The target was a serine-threonine protein kinase from Bifidobacterium: MFTGADDDVTIRVWGANNVNADTPSSALDAYCAKHDVSYRSLGENSFVATWEESGTIVYVRELVSDGVVRAVWIECPSSASDRGNAIVEQVVPTFKALG

The starting nanobody, numbered sequentially along its chain, was: QVQLQESGGGLVQAGGSLRLSCAASGFTISSYVMGWYRQAPGKEREFVAAIAGGGLTNYADSVKGRFTISRDNAKNTVYLQMNSLKPEDTAVYYCAAARFMTPGRPLYWGQGTQVTVSS

Here is the predicted structure of the unmutated complex.
Amino acid sequence: MFTGADDDVTIRVWGANNVNADTPSSALDAYCAKHDVSYRSLGENSFVATWEESGTIVYVRELVSDGVVRAVWIECPSSASDRGNAIVEQVVPTFKALG
Amino acid sequence: QVQLQESGGGLVQAGGSLRLSCAASGFTISSYVMGWYRQAPGKEREFVAAIAGGGLTNYADSVKGRFTISRDNAKNTVYLQMNSLKPEDTAVYYCAAARFMTPGRPLYWGQGTQVTVSS
Repeated sequence: MFTGADDDVTIRVWGANNVNADTPSSALDAYCAKHDVSYRSLGENSFVATWEESGTIVYVRELVSDGVVRAVWIECPSSASDRGNAIVEQVVPTFKALG
Repeated sequence: QVQLQESGGGLVQAGGSLRLSCAASGFTISSYVMGWYRQAPGKEREFVAAIAGGGLTNYADSVKGRFTISRDNAKNTVYLQMNSLKPEDTAVYYCAAARFMTPGRPLYWGQGTQVTVSS
């Protein structure tokens, strides 16, 4: 797991074996069960979920394949949403190369 | 300056189809969560569909299987293909753009296009 941060923005990137045989839909459902997900989107091999809890906005994107899950997790205070969005915009294009 | 321009609305009989278009200027749609919302008379505006980076989509339960959101990045345009239309789909349809971490808070809205489904 690799973690990057800038002031009040935290970035986590990881990979793991897909030992539970998740699909993008089943992995997304797990976040929806734990968090009040305010937005979700689903594709053939990935999903995005976002939520805002206790003054923190979270963006997570996972690339879900038969053997491997790769994820990026970005969080920031709600007051720093402009900065969080700017970072997501820089990160998302580079992360798409994994899926 | 940012603009979203919807087109393709109109009158259609139940069971019919329409394709809405939303041409964007002043920003690149692939950097946003692009969405469609609708508002029927006397009701609050409601979410219909969204498409984000990587082509990821989200649909309201009421339209799943009938509506398809898509985009053409080269034309900077988002589409909503609406099939099997029902009178309950009658509304003004709005194109919207939101940033990735705040998709429920669109920054930009179009003027809207009327869709009327007759029984």

All structures and binding effects here were computed, and none was tested experimentally.

The first round, L56→R, was predicted to be unfavorable for binding. In the starting design, which served as the baseline, this CDR2 leucine lay against target residues S41, L42, F47 and V48. The variant could not be placed reliably, so a poor match between a long, charged side chain and this largely nonpolar patch was only an inference.

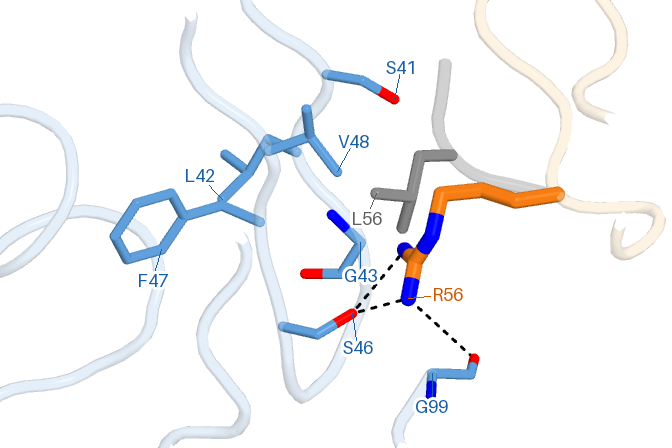
L56→R is shown with the old side chain in gray, the new one in orange, and target residues including S41, L42, F47 and V48 in blue. Only one of the repeated predictions is pictured each time, with dashes for its possible hydrogen bonds; only those that persist from model to model count as bonds in the text.

R99→Y, compared with the baseline, was predicted to reduce affinity. The CDR3 arginine had formed salt bridges with D82 and E89 on a target helix and rested against N85 between them. No dependable pose emerged for the variant, but tyrosine lacked the positive charge that suited those acids.

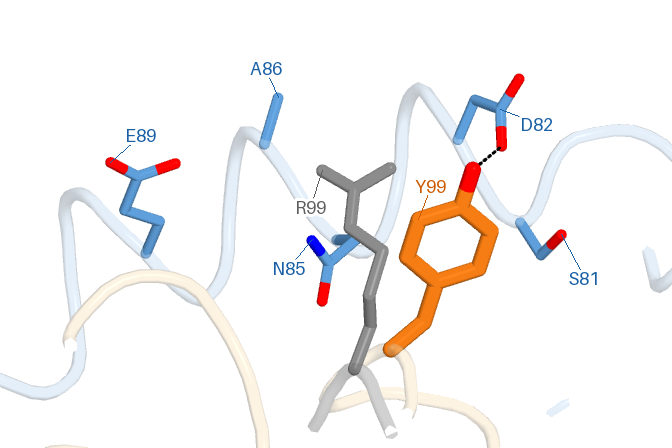
R99→Y is shown beside target D82, N85 and E89.

For T102→I, the computed call was weaker binding. This CDR3 threonine had only grazed target I57, S81 and N85, and the isoleucine version had no trustworthy pose. Such light contacts did not explain the loss.

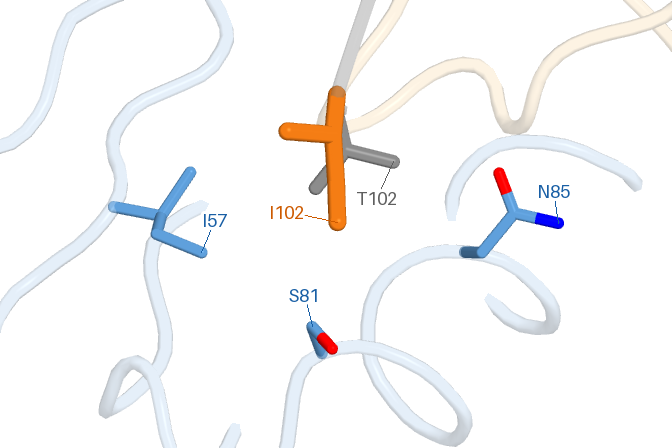
T102→I appears near target I57, S81 and N85.

Round four evaluated A50→I/L56→W, and this binder was expected to bind more weakly than the baseline. In CDR2, A50 had sat against target Y39, and L56 against the patch around target F47. Both edits added bulk, making crowding plausible, but the pose was uncertain and neither could be blamed alone.

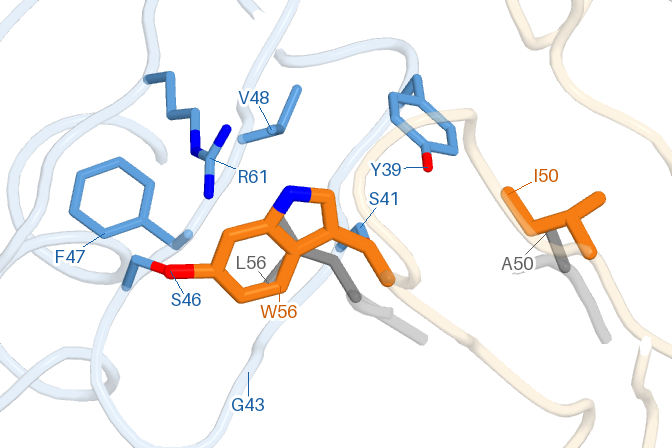
L56→W and A50→I are shown with target Y39, S41, F47, V48 and R61.

L56→G had essentially no predicted effect on binding, and the baseline kept its leucine. Glycine gave up the contacts with target F47 and V48 and only brushed S41 and L42. Elsewhere, binder N58 lost contact with target S41, while binder M101 reached target E75. The leucine's packing therefore seemed dispensable, even though arginine had been a poor substitute.

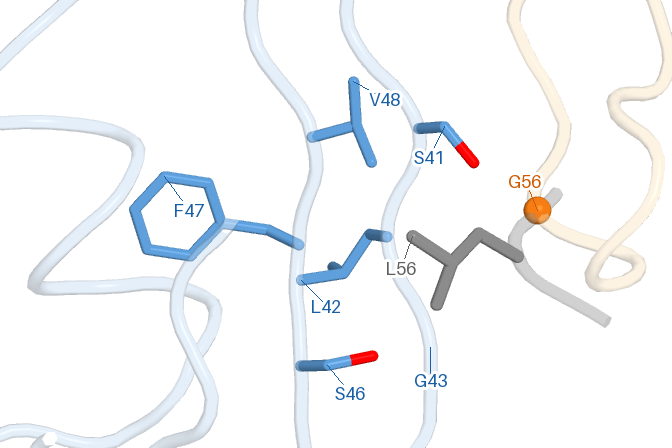
L56→G is shown facing target S41, L42, F47 and V48.

F100→E was predicted to enhance affinity over the baseline and was carried forward. This CDR3 position kept its backbone hydrogen bond to target N85 and its packing against V88, but stopped touching target E89. Glutamate may have suited a partly exposed site better than an aromatic ring, although no new contact accounted for the gain.

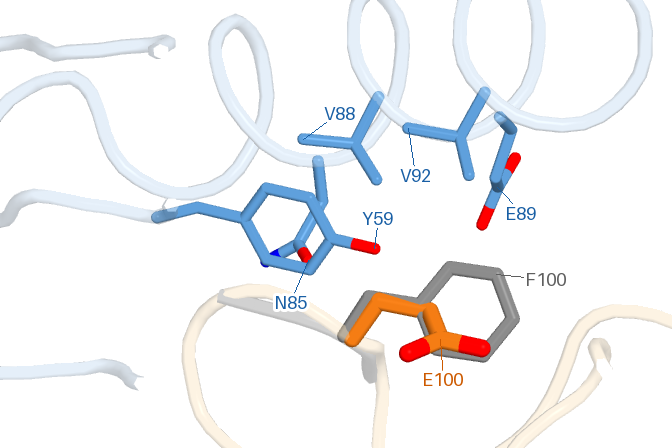
F100→E appears alongside target N85, V88 and E89.

For R99→Y/R105→S, the modeled call was greatly weakened binding relative to the new baseline. These CDR3 arginines had formed salt bridges, R99 with target E89 and R105 with target E52. Removing both charges probably left the loop less suited to those acids, but the variant had no reliable pose and the share due to R105→S was not isolated.

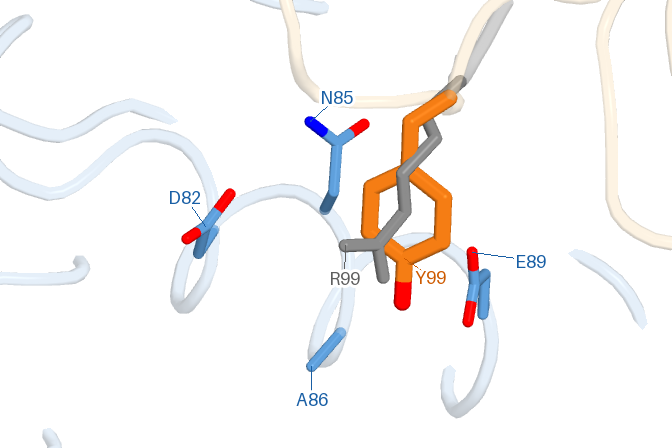
R99→Y is shown near target D82, N85 and E89, with the variant laid onto the earlier design's pose.

Round eight tested L56→I, giving a binder predicted to bind more weakly. Leucine had contacted target S41, L42, F47 and V48, whereas the isoleucine variant could not be positioned with confidence. Since glycine had been tolerated, an awkward fit from branching next to the backbone seemed likelier than a simple loss of packing.

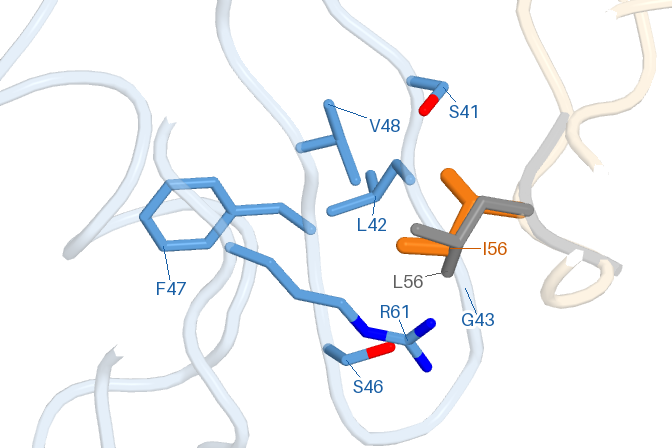
L56→I is overlaid on the earlier design's pose, beside target S41, L42, F47 and V48.

M101→L/R105→K came out about neutral for predicted binding and was not kept. In CDR3, M101 had nestled among target I57, Y59, I74, E75, C76, G84, N85 and V88. Leucine retained the backbone hydrogen bond to N85 and much of that packing, but no longer reached I57, I74 or E75. Lysine did not maintain the salt bridge to target E52. Meanwhile, binder E100 gained a hydrogen bond to target Y59 and a salt bridge with target R61, which may have offset the losses.

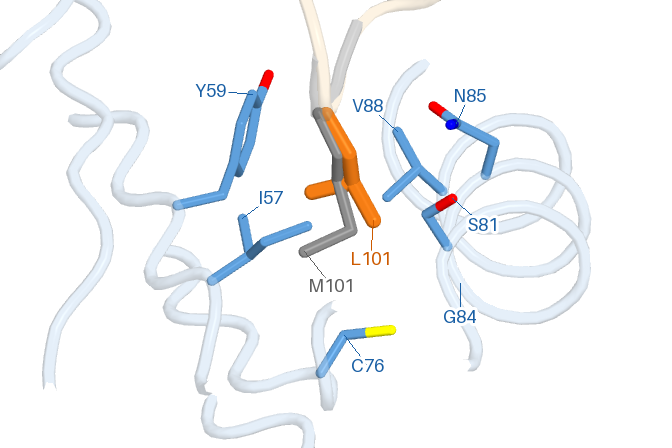
M101→L is shown among target I57, Y59, C76, N85 and V88.

N58→S, compared with the baseline, was predicted to enhance affinity greatly, and it joined E100 in the new baseline. Like asparagine, this CDR2 serine hydrogen-bonded to the backbone of target R40 and lay against Y39 and S41, though it no longer packed against R40. Binder V33 gained contact with target Y39, and binder E100 lost contact with target V88. A shorter polar side chain perhaps made the same bond with less strain, but the contacts did not explain so large a gain.

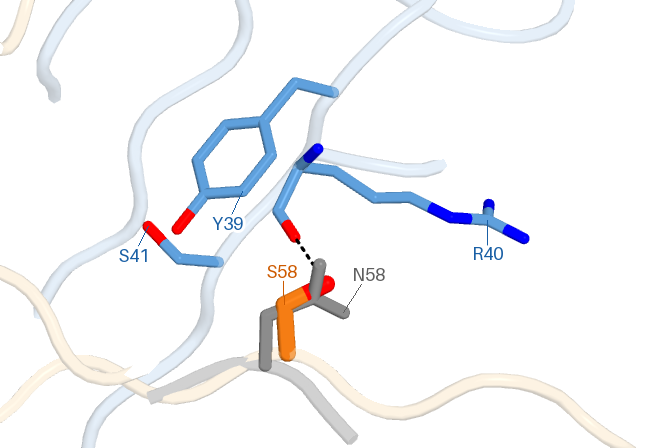
N58→S appears next to target Y39, R40 and S41.

The computed call on L56→D/R99→Y was much weaker binding. Binder D56 hydrogen-bonded to target S41 and formed a salt bridge with R61, but lost leucine's contacts with F47 and V48. Binder Y99 still touched target N85, without the salt bridge to E89. Binder E100 also gained a hydrogen bond and packing with target Y59, while binder V33 left target Y39. The new polar contacts apparently failed to cover the losses, consistent with the earlier result for R99→Y alone.

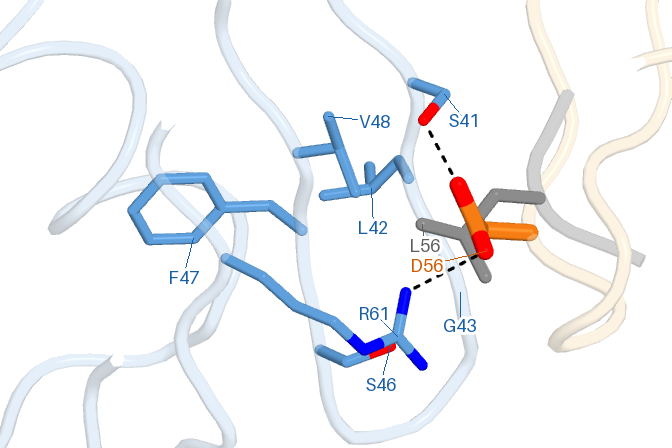
L56→D is shown with target S41, L42, F47, V48 and R61.

Round twelve evaluated S58→W/R99→S, and this binder was expected to bind far more weakly. One edit put a bulky ring where serine had bonded to the backbone of target R40, and the other removed the charge that had paired with target E89. Either could have hurt, and no convincing pose was found.

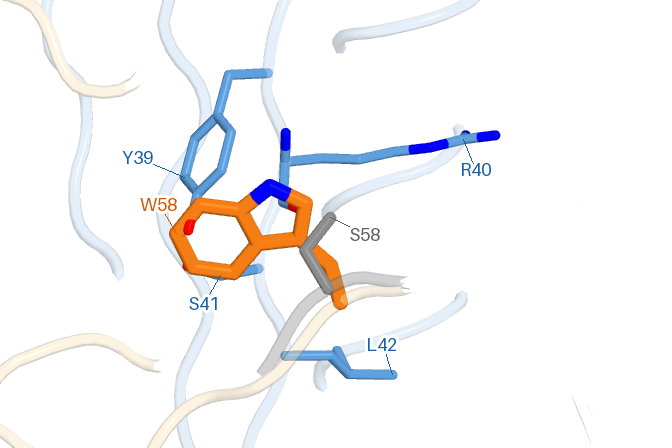
S58→W is shown by target Y39, R40 and S41, with the variant placed on the earlier design's pose.

M101→G was strongly unfavorable for modeled binding. Glycine removed the side chain that had filled the pocket between the target's strands and helix, including its contacts with Y59, I74 and V88. The nanobody adopted a different pose, in which the backbone at 101 bonded to target R61 instead of N85. Together with the tolerated leucine variant, this suggested that a sizable hydrophobic residue anchored the loop.

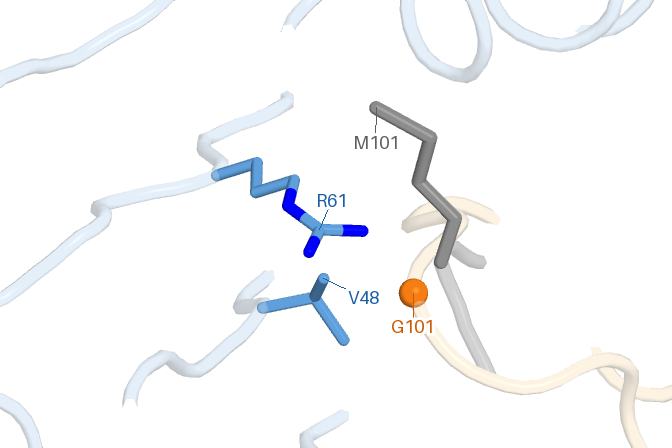
M101→G is shown near target V48 and R61, with the old binder laid onto the new pose.

A52→G/G104→N was predicted to raise affinity, and both edits entered the baseline. In CDR2, alanine had only skimmed target Y39, and glycine made no lasting contact. In CDR3, where G104 had lacked a steady partner, asparagine hydrogen-bonded to both the backbone and side chain of target S38. Binder G53 also gained a backbone hydrogen bond to target R61, and binder L56 reached target S46. The S38 bonds and a more flexible CDR2 were both plausible contributors, but neither edit was tried alone.

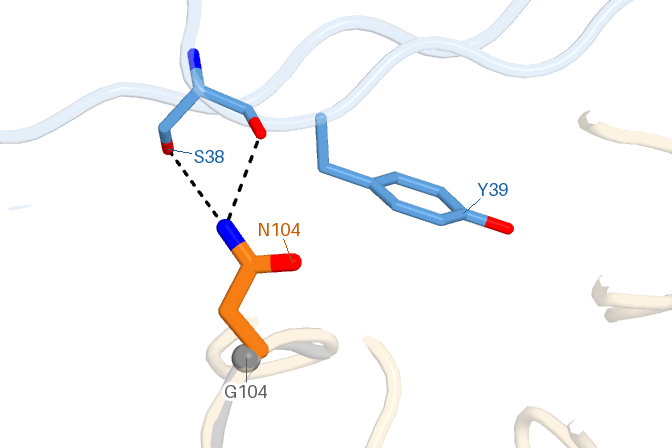
G104→N appears beside target S38 and Y39.

For R99→G, the predicted call was a large loss of binding. In this baseline the arginine had bridged target D82 and E89 while resting on N85. Glycine kept only a faint contact with N85, and binder M101 lost contact with target E75. This single edit pointed to the value of arginine's charge and reach.

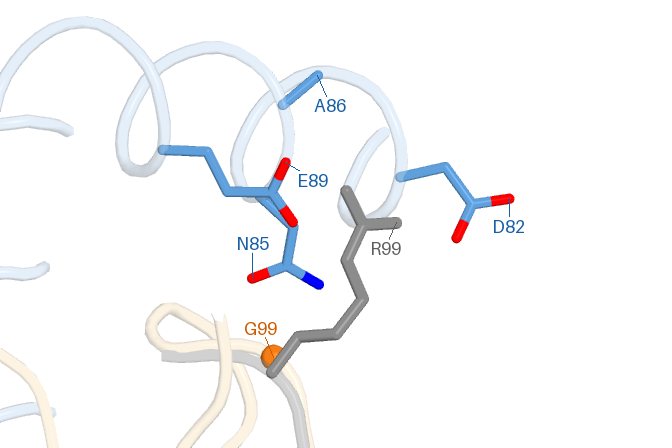
R99→G is shown opposite target D82, N85 and E89.

Round sixteen tested R99→D, and the binder was computed to bind far more weakly than the baseline. Aspartate put a short, negative side chain where arginine had paired with target D82 and E89. Repulsion was a reasonable inference, though there was no secure pose to confirm it.

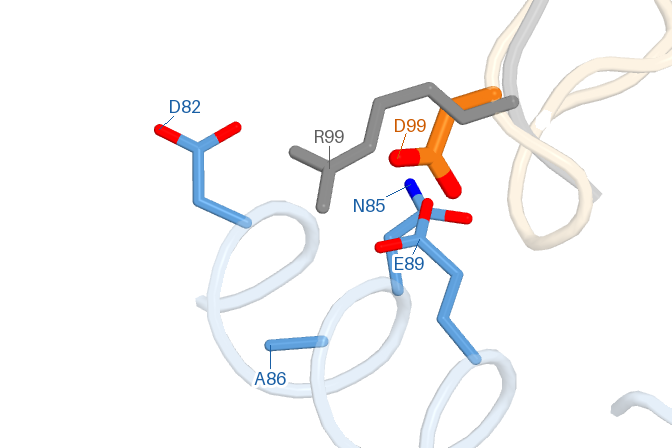
R99→D is overlaid on the earlier design's pose, near target D82, N85 and E89.

T57→Y made little difference to predicted binding, so threonine stayed. This CDR2 position kept its backbone-to-backbone hydrogen bond with target L42, while threonine's additional bond to that backbone gave way to tyrosine packing against L42. The main interaction needed no particular side chain, which may explain the tolerance.

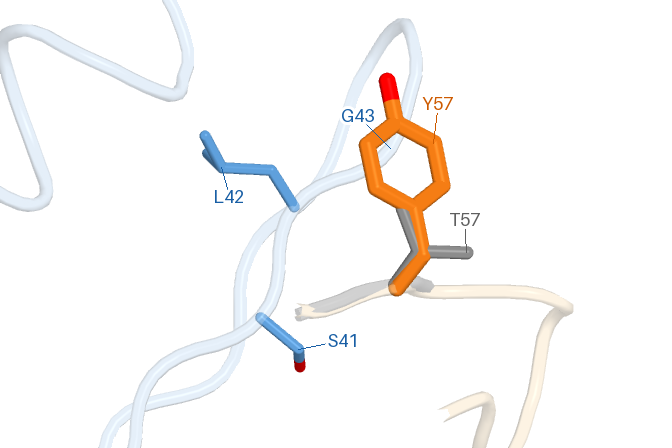
T57→Y is shown along target S41, L42 and G43.

E100→Y, compared with the baseline, was predicted to reduce affinity. Tyrosine kept the backbone hydrogen bond to target N85 and the contact with V88, and added packing against target E89 and V92. However, binder G53 lost its bond to target R61. As with phenylalanine, an aromatic ring here touched more of the helix yet fared worse than glutamate.

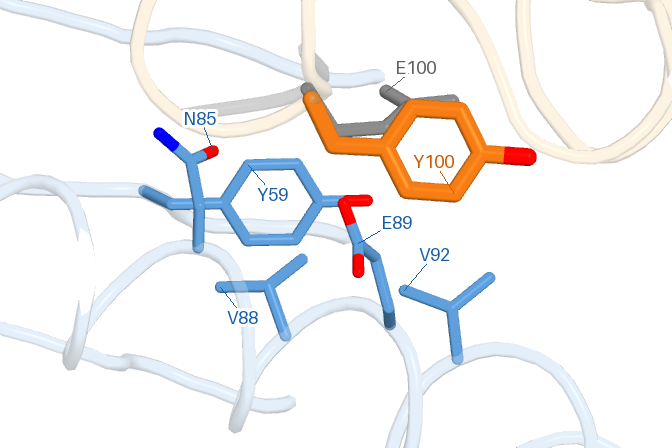
E100→Y appears with target N85, V88, E89 and V92.

The modeled call on A50→W/R99→Y was much weaker binding. Binder W50 still lay against target Y39, while Y99 packed against target N85 and E89 and offered a hydrogen bond to E89 in place of the salt bridges. The pose shifted, giving binder E100 contact with target Y39 and a backbone hydrogen bond to target T50. Binder G53 lost target R61, and binder L56 lost target S46 and F47. The missing charge probably mattered, and the added bulk may have displaced CDR2.

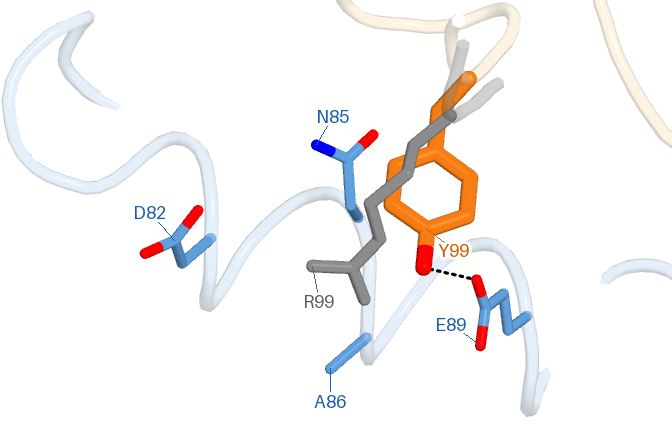
R99→Y is shown with target D82, N85, A86 and E89.

The best design in the series carried A52→G/N58→S/F100→E/G104→N. Its interface was modeled with confidence, and it ranked far above the start in predicted binding.

Its sequence was: QVQLQESGGGLVQAGGSLRLSCAASGFTISSYVMGWYRQAPGKEREFVAAIGGGGLTSYADSVKGRFTISRDNAKNTVYLQMNSLKPEDTAVYYCAAAREMTPNRPLYWGQGTQVTVSS

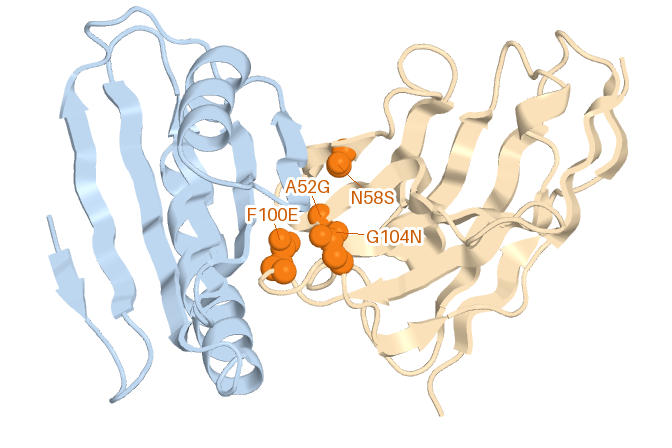
The whole final complex is shown with the target in pale blue, the binder in pale orange, and side chains that differ from the start as orange spheres.

Against this target, the predictions favored a CDR3 with arginine at 99 to span target D82 and E89, and a sizable hydrophobic side chain at 101 for the pocket around target Y59, C76 and V88. Methionine served there, and leucine was tolerated alongside R105→K. Glutamate was preferred to aromatics at binder position 100, and threonine to isoleucine at 102, where it hydrogen-bonded to target N85 in the final model. Binder R105 paired with target E52, although its own contribution was never isolated.

In CDR2, the predictions favored a close fit along the target strand from Y39 to L42, with a small, polar serine at binder position 58 and a backbone bond from 57. Binder G52 and CDR3's N104 were favored as a pair. Binder position 56 accepted leucine or glycine but fared worse with arginine or isoleucine, and bulky residues at 50 or 58 appeared only in losing pairs of edits. The clearest things to avoid, by these predictions, were removing or reversing the binder's charge at 99 and stripping away its side chain at 101.